# Side-chain replacements in a minibinder against an avian EGF-like domain protein

The target is an EGF-like calcium-binding domain-containing protein from Neognathae.

Target sequence: MGPGMRWGAGRGRPCSPSVPAADVDECAGKQHNCSQGDLCINTFGGHRCVRPKCPPPRHNTSYVKTSAFQCERNPCPMDSRACRLAATSISFHYLPLQANRTVPHVLFKMSTTRFVGDSLRFAITGGRGQGVFTVRRSDRQTGELVLTNPVVGPATLEVELEMSEFSRKVLLGKHIFKVTAFVSPYEF

Starting minibinder: QIENYLEFVERLAERNADDPFLRKKVEKAQKRLRRFARQGLDDSEELQKFFREFIRMIAKYFDQ

All structures and outcomes described here are computed predictions, and none has been measured experimentally.

## 1. E10K

Binder Glu10, in helix 1, forms a salt bridge with target Arg114. E10K likely makes the binder neither tighter nor looser than the incumbent, the best design so far. The variant has no reliable pose, so its contacts cannot explain why reversing the charge matters so little. The starting design stays.

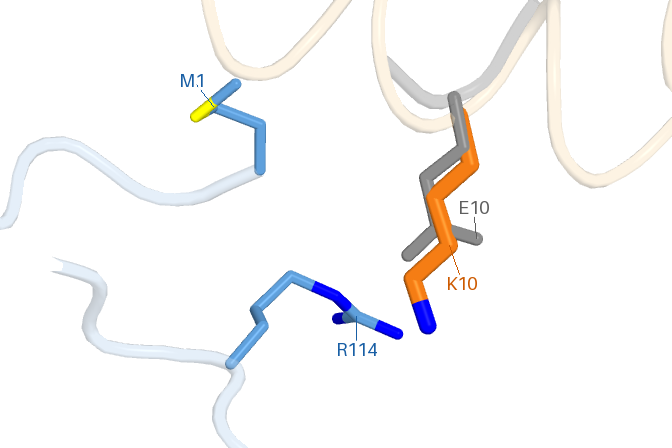
E10K near target Arg114, with the old side chain gray, the new one orange and target residues blue. Dashes in these pictures mark polar contacts in a single prediction; the discussion ignores those that don't recur across predictions.

## 2. E10R+F51W

Consider E10R+F51W, which replaces the same glutamate along with Phe51, a helix 3 residue resting on target Pro75. Predicted affinity rises sharply, and this variant becomes the incumbent.

Trp51 keeps the proline contact and adds a hydrogen bond to target Asn74, something a phenyl ring cannot offer. Arg10 lies against target Arg114 despite their like charges, while binder Glu7 takes over the salt bridge. Binder Asn4 and Phe8 also gain contacts with target Pro75 and Thr66, respectively. The tryptophan is an appealing explanation, but neither replacement is tested alone.

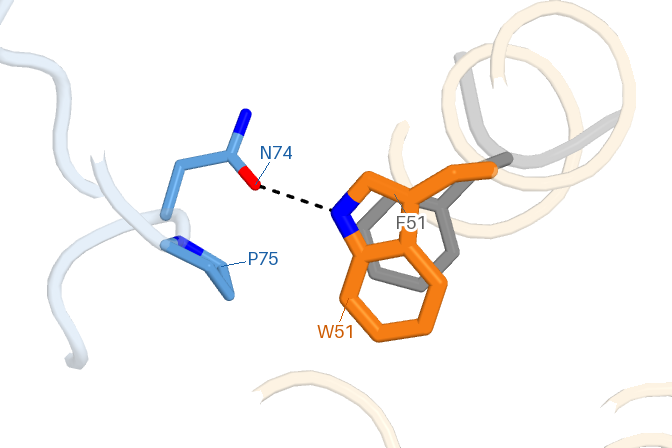
F51W beside target Asn74 and Pro75.

## 3. R15A

Binder Arg15, in helix 1, leans on target Gln70. For the R15A variant, binding probably improves, and it is carried forward.

Ala15 only grazes target Thr66, Ser67 and Gln70. Elsewhere, binder Arg11 gains a hydrogen bond to target Ser89, and binder Ile58 reaches target Val64. Removing a long side chain may let the neighboring residues settle more closely.

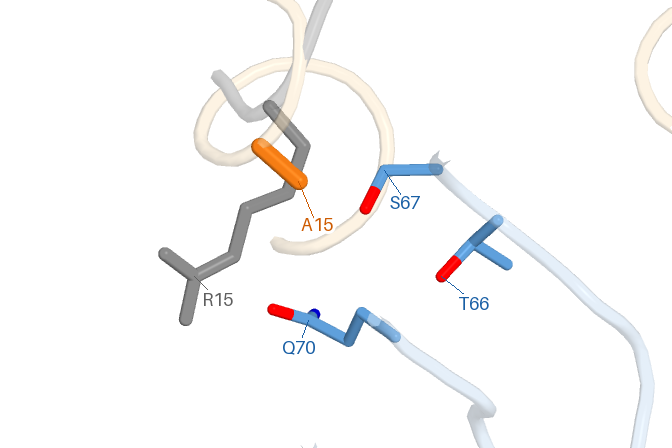
R15A near target Thr66, Ser67 and Gln70.

## 4. I55Q

Binder Ile55, in helix 3, makes a hydrophobic contact with target Val64. The I55Q variant shows much poorer predicted binding and is dropped. No dependable pose emerges, but a polar amide is plausibly a poor partner for the valine's methyl groups.

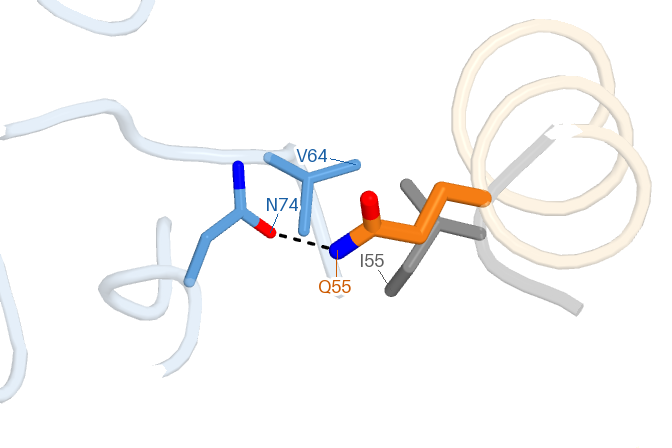
I55Q near target Val64 and Asn74.

## 5. A15Q+A59L

Binder Ala15 skims target Thr66, Ser67 and Gln70, while Ala59 in helix 3 has no consistent target contact. A15Q+A59L likely makes the binder tighter, and it becomes the incumbent.

Gln15 hydrogen-bonds to target Thr66 and Glu72 and lies against Gln70 and Glu72. Shorter than arginine and more polar than alanine, it seems well matched to this patch. Leu59 just brushes target Val64. The contacts point toward the glutamine, though the two effects are not separated.

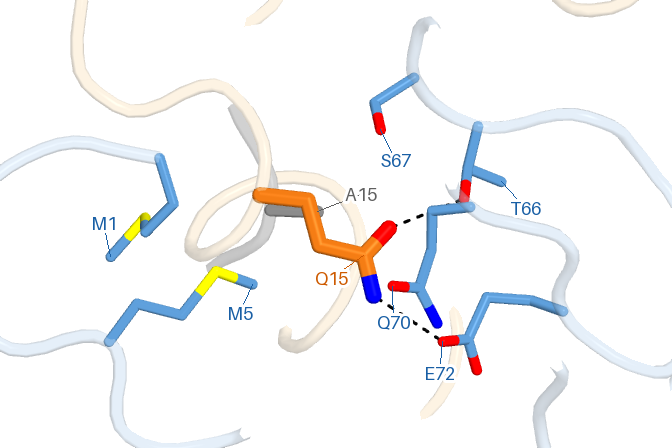
A15Q among target Thr66, Ser67, Gln70 and Glu72.

## 6. Q1M

Consider Q1M, at the binder's N-terminus, where Gln1 lightly touches target Met78. Predicted affinity is neither raised nor lowered, so the incumbent stays. Met1 finds no lasting contact, suggesting that this end contributes little.

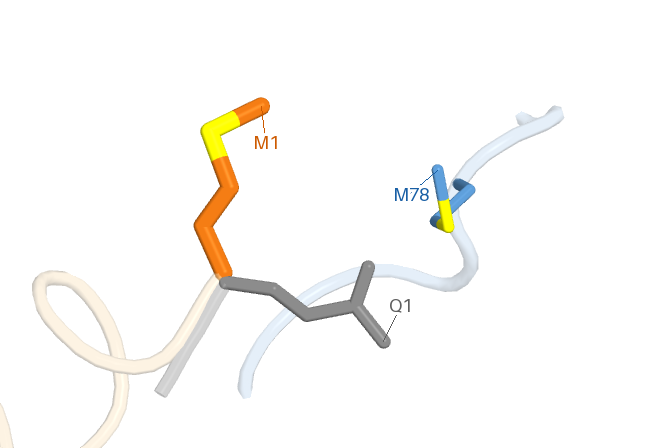
Q1M near target Met78.

## 7. N4S+K31R

Binder Asn4, in helix 1, sits against target Pro75, while Lys31 in helix 2 makes no regular target contact. For the N4S+K31R variant, binding probably persists unchanged, and neither replacement is kept. Ser4 only grazes the proline and Arg31 remains off the interface, so the asparagine's contact appears dispensable.

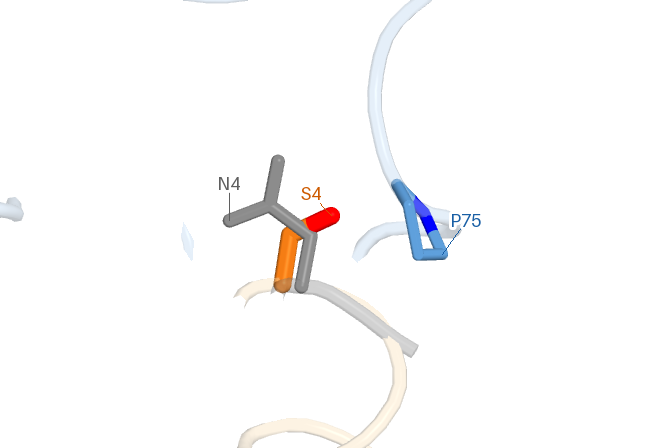
N4S beside target Pro75.

## 8. F8I+I55Q

Binder Phe8, in helix 1, spans target Val64, Thr66, Glu72 and Arg73, and Ile55 shares the valine. The F8I+I55Q variant shows far weaker predicted binding and is set aside.

Ile8 retains only Val64. Gln55 also touches it and hydrogen-bonds to target Asn74. Binder Arg10, Arg11 and Gln15 lose, respectively, their packing on target Arg114, hydrogen bond to Ser89 and packing on Glu72. The new hydrogen bond apparently cannot make up for these losses.

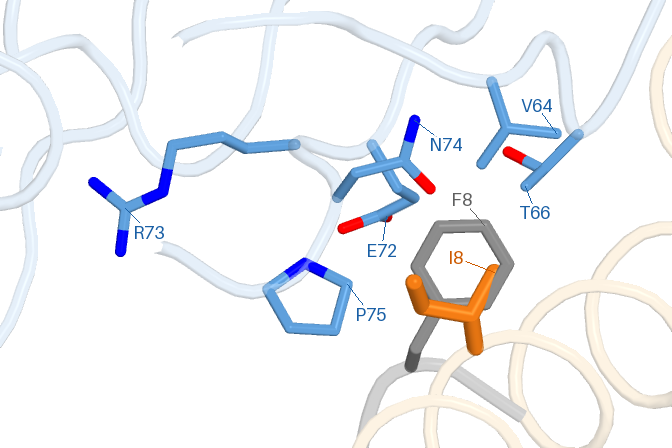
F8I, from F8I+I55Q, near target Val64, Thr66, Glu72 and Arg73.

## 9. F8I+L12V

Binder Leu12 lies a helical turn beyond Phe8, and both touch target Thr66. F8I+L12V likely makes the binder much looser, so the incumbent stands.

Val12 still reaches Thr66, but Ile8 again holds only target Val64. The pose moves: binder Asn16 gains contact with target Ser67, while Arg11 loses target Ser89 and Gln15 loses target Glu72. Shrinking two neighboring side chains may leave helix 1 poorly supported.

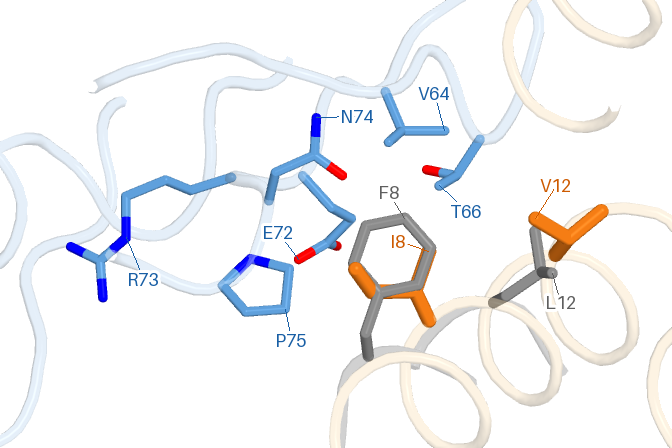
F8I, from F8I+L12V, near target Val64, Thr66, Glu72 and Arg73.

## 10. F8I

Consider F8I alone, replacing the ring that covers target Val64, Thr66, Glu72 and Arg73. Predicted affinity falls steeply, and the variant is discarded.

The binder repositions, leaving Ile8 on target Pro75. Salt bridges form from binder Glu14 to target Arg114 and from binder Asp63 to target Lys65, but Trp51 leaves the proline, and Arg11 and Gln15 again lose contacts. This replacement is enough by itself for a large loss, probably because branched isoleucine cannot cover the same surface as a flat ring.

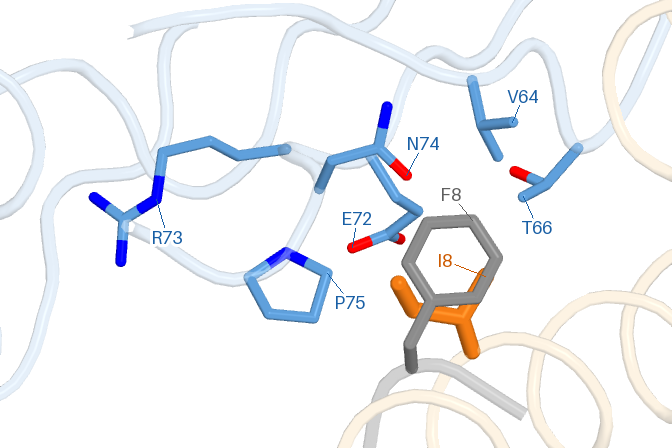
F8I near target Val64, Thr66, Glu72 and Pro75.

## 11. R11K+I55F

Binder Arg11, in helix 1, forms a salt bridge with target Glu72 and a hydrogen bond with Ser89, while Ile55 touches target Val64. For the R11K+I55F variant, binding probably deteriorates greatly, and the incumbent is retained.

Lys11 keeps the salt bridge but not the hydrogen bond. Phe55 contacts target Val64 and Asn74, and binder Phe8 gains target Pro75 while losing Thr66. The bulkier residue at 55 may displace Phe8, although the lysine could share the blame.

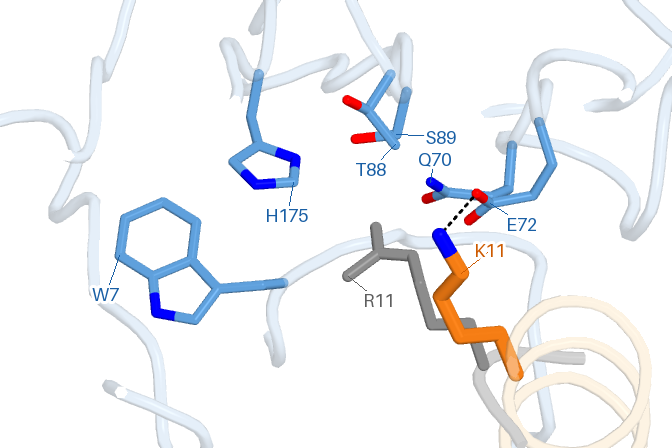
R11K near target Glu72 and Ser89.

## 12. Q1M+F8I

Binder Gln1 grazes target Met78, and Phe8 covers the patch around target Val64 and Glu72. The Q1M+F8I variant shows much poorer predicted binding and is not adopted.

Met1 has no stable partner, and Ile8 lands on target Asn74 and Pro75 in a shifted pose. Binder Arg11 loses target Ser89 and approaches the like-charged Arg114. Given each replacement's result alone, F8I is the probable cause.

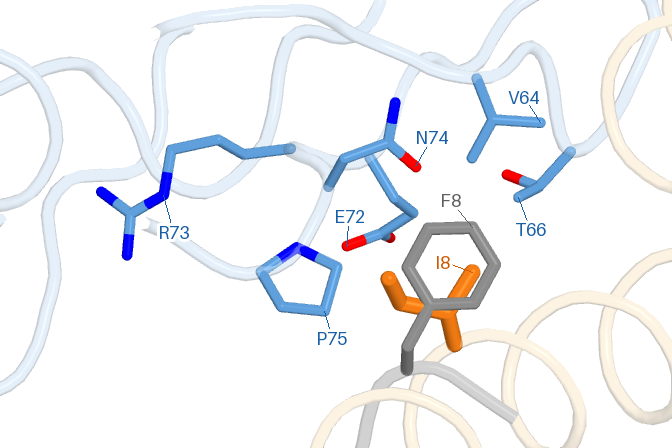
F8I, from Q1M+F8I, near target Val64, Glu72, Asn74 and Pro75.

## 13. R11K+L12A

Binder Arg11 links target Glu72 and Ser89, while Leu12 rests on target Thr66. R11K+L12A likely makes the binder looser, and the incumbent remains.

Lys11 again preserves the salt bridge without the serine bond. Ala12 loses contact with the target, although binder Ile58 now touches Thr66. Either loss could matter. Because the drop is smaller than with R11K+I55F, Phe55 probably contributes to that earlier result.

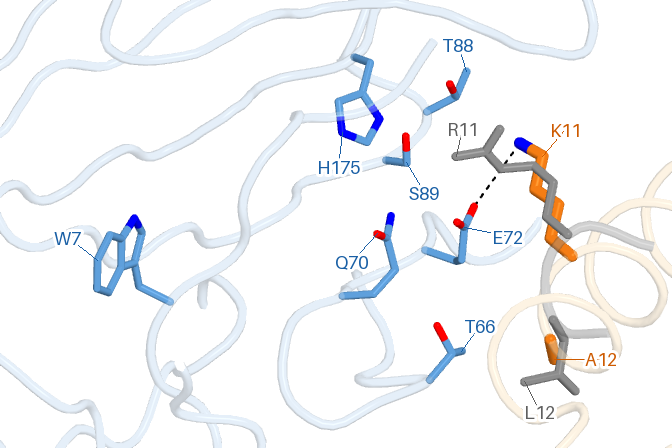
R11K+L12A near target Thr66, Glu72 and Ser89.

## 14. I55Q

Consider I55Q on the current incumbent, where binder Ile55 still meets target Val64. Predicted affinity is greatly lowered, and the replacement is rejected. The pose is again uncertain, but the repeated result supports a need for nonpolar packing here.

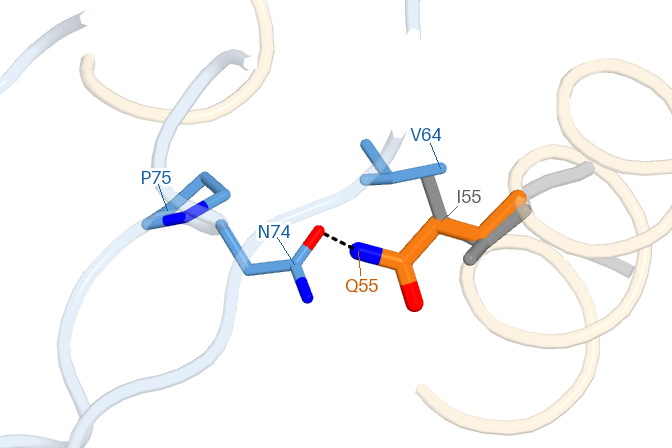
I55Q near target Val64, Asn74 and Pro75.

## 15. E7I+D63R

Binder Glu7, in helix 1, pairs with target Arg114, while Asp63 near the C-terminus has no steady partner. For the E7I+D63R variant, binding probably stays about level, so the incumbent is kept.

Ile7 makes no lasting contact, Arg63 brushes target Gln36, and binder Arg11 loses its bond to target Ser89. Neither that bond nor the Glu7 salt bridge appears essential, which also cautions against blaming earlier losses on Ser89 alone.

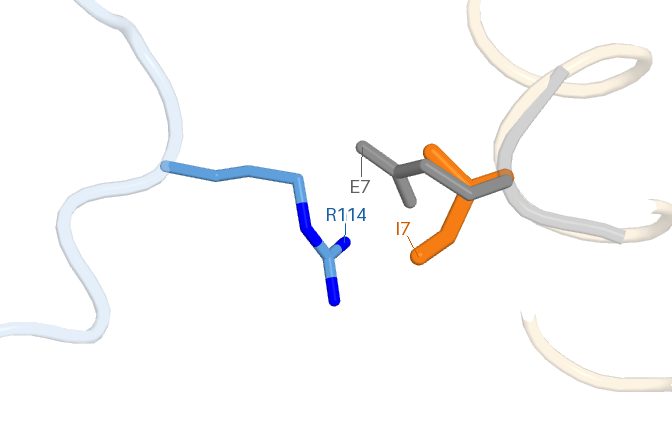
E7I near target Arg114.

## 16. F62M

Binder Phe62, at the end of helix 3, lies across target Lys65, Thr66 and Ser67. The F62M variant shows poorer predicted binding and is not kept.

Met62 retains Thr66 and Ser67 but misses Lys65, and binder Ile58 loses target Val64. A flexible chain probably covers this strand less well than a rigid ring.

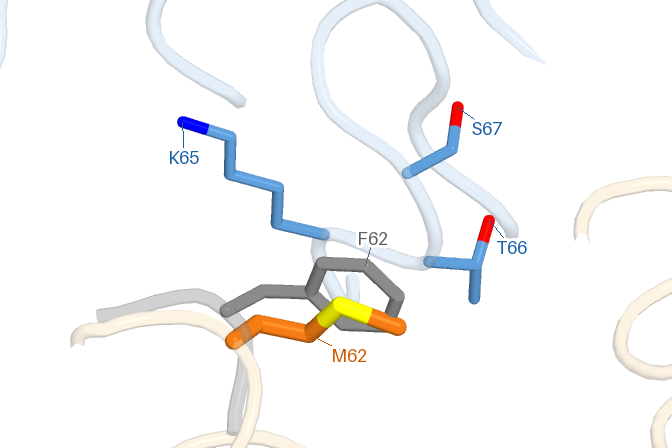
F62M beside target Lys65, Thr66 and Ser67.

## What the predictions favor for this target

The best design is the incumbent from variant 5, carrying E10R+R15Q+F51W+A59L. It is predicted to bind far better than the starting design, with a confidently modelled interface.

Final sequence: QIENYLEFVRRLAEQNADDPFLRKKVEKAQKRLRRFARQGLDDSEELQKFWREFIRMILKYFDQ

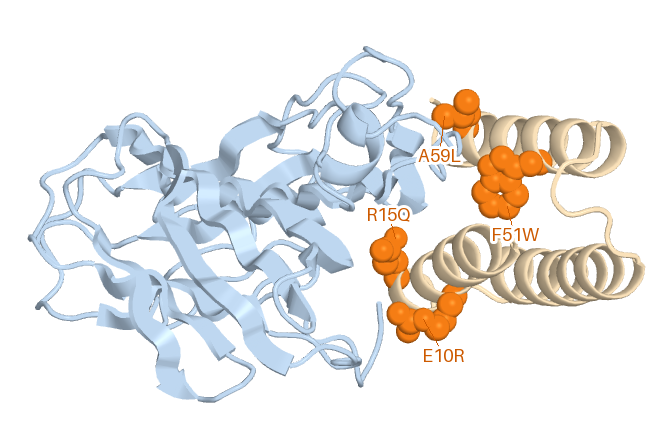
The final complex, with the target pale blue, the binder pale orange and side chains that differ from the start as orange spheres.

The predictions favor well-fitted hydrophobic side chains against the target's strands. The binder does best with an aromatic ring at position 8, over target Val64, Thr66, Glu72 and Arg73, and another at 62, along Lys65 to Ser67. Isoleucine suits position 55 against target Val64, with Leu12 on Thr66 in support.

Polar contacts surround this core. Binder Gln15 bonds to target Thr66 and Glu72, Arg11 pairs with Glu72, and Trp51 combines packing on Pro75 with a hydrogen bond to Asn74. The evidence for these three, and for Leu12, comes from paired replacements. Binder positions 1, 4, 7, 31 and 63 appear tolerant, and target Arg114 does not seem to require an acidic partner.

The predictions argue against isoleucine at 8, glutamine at 55 and methionine at 62. More tentatively, they discourage a return to arginine at 15, extra bulk at 55, and shorter side chains at 11 and 12.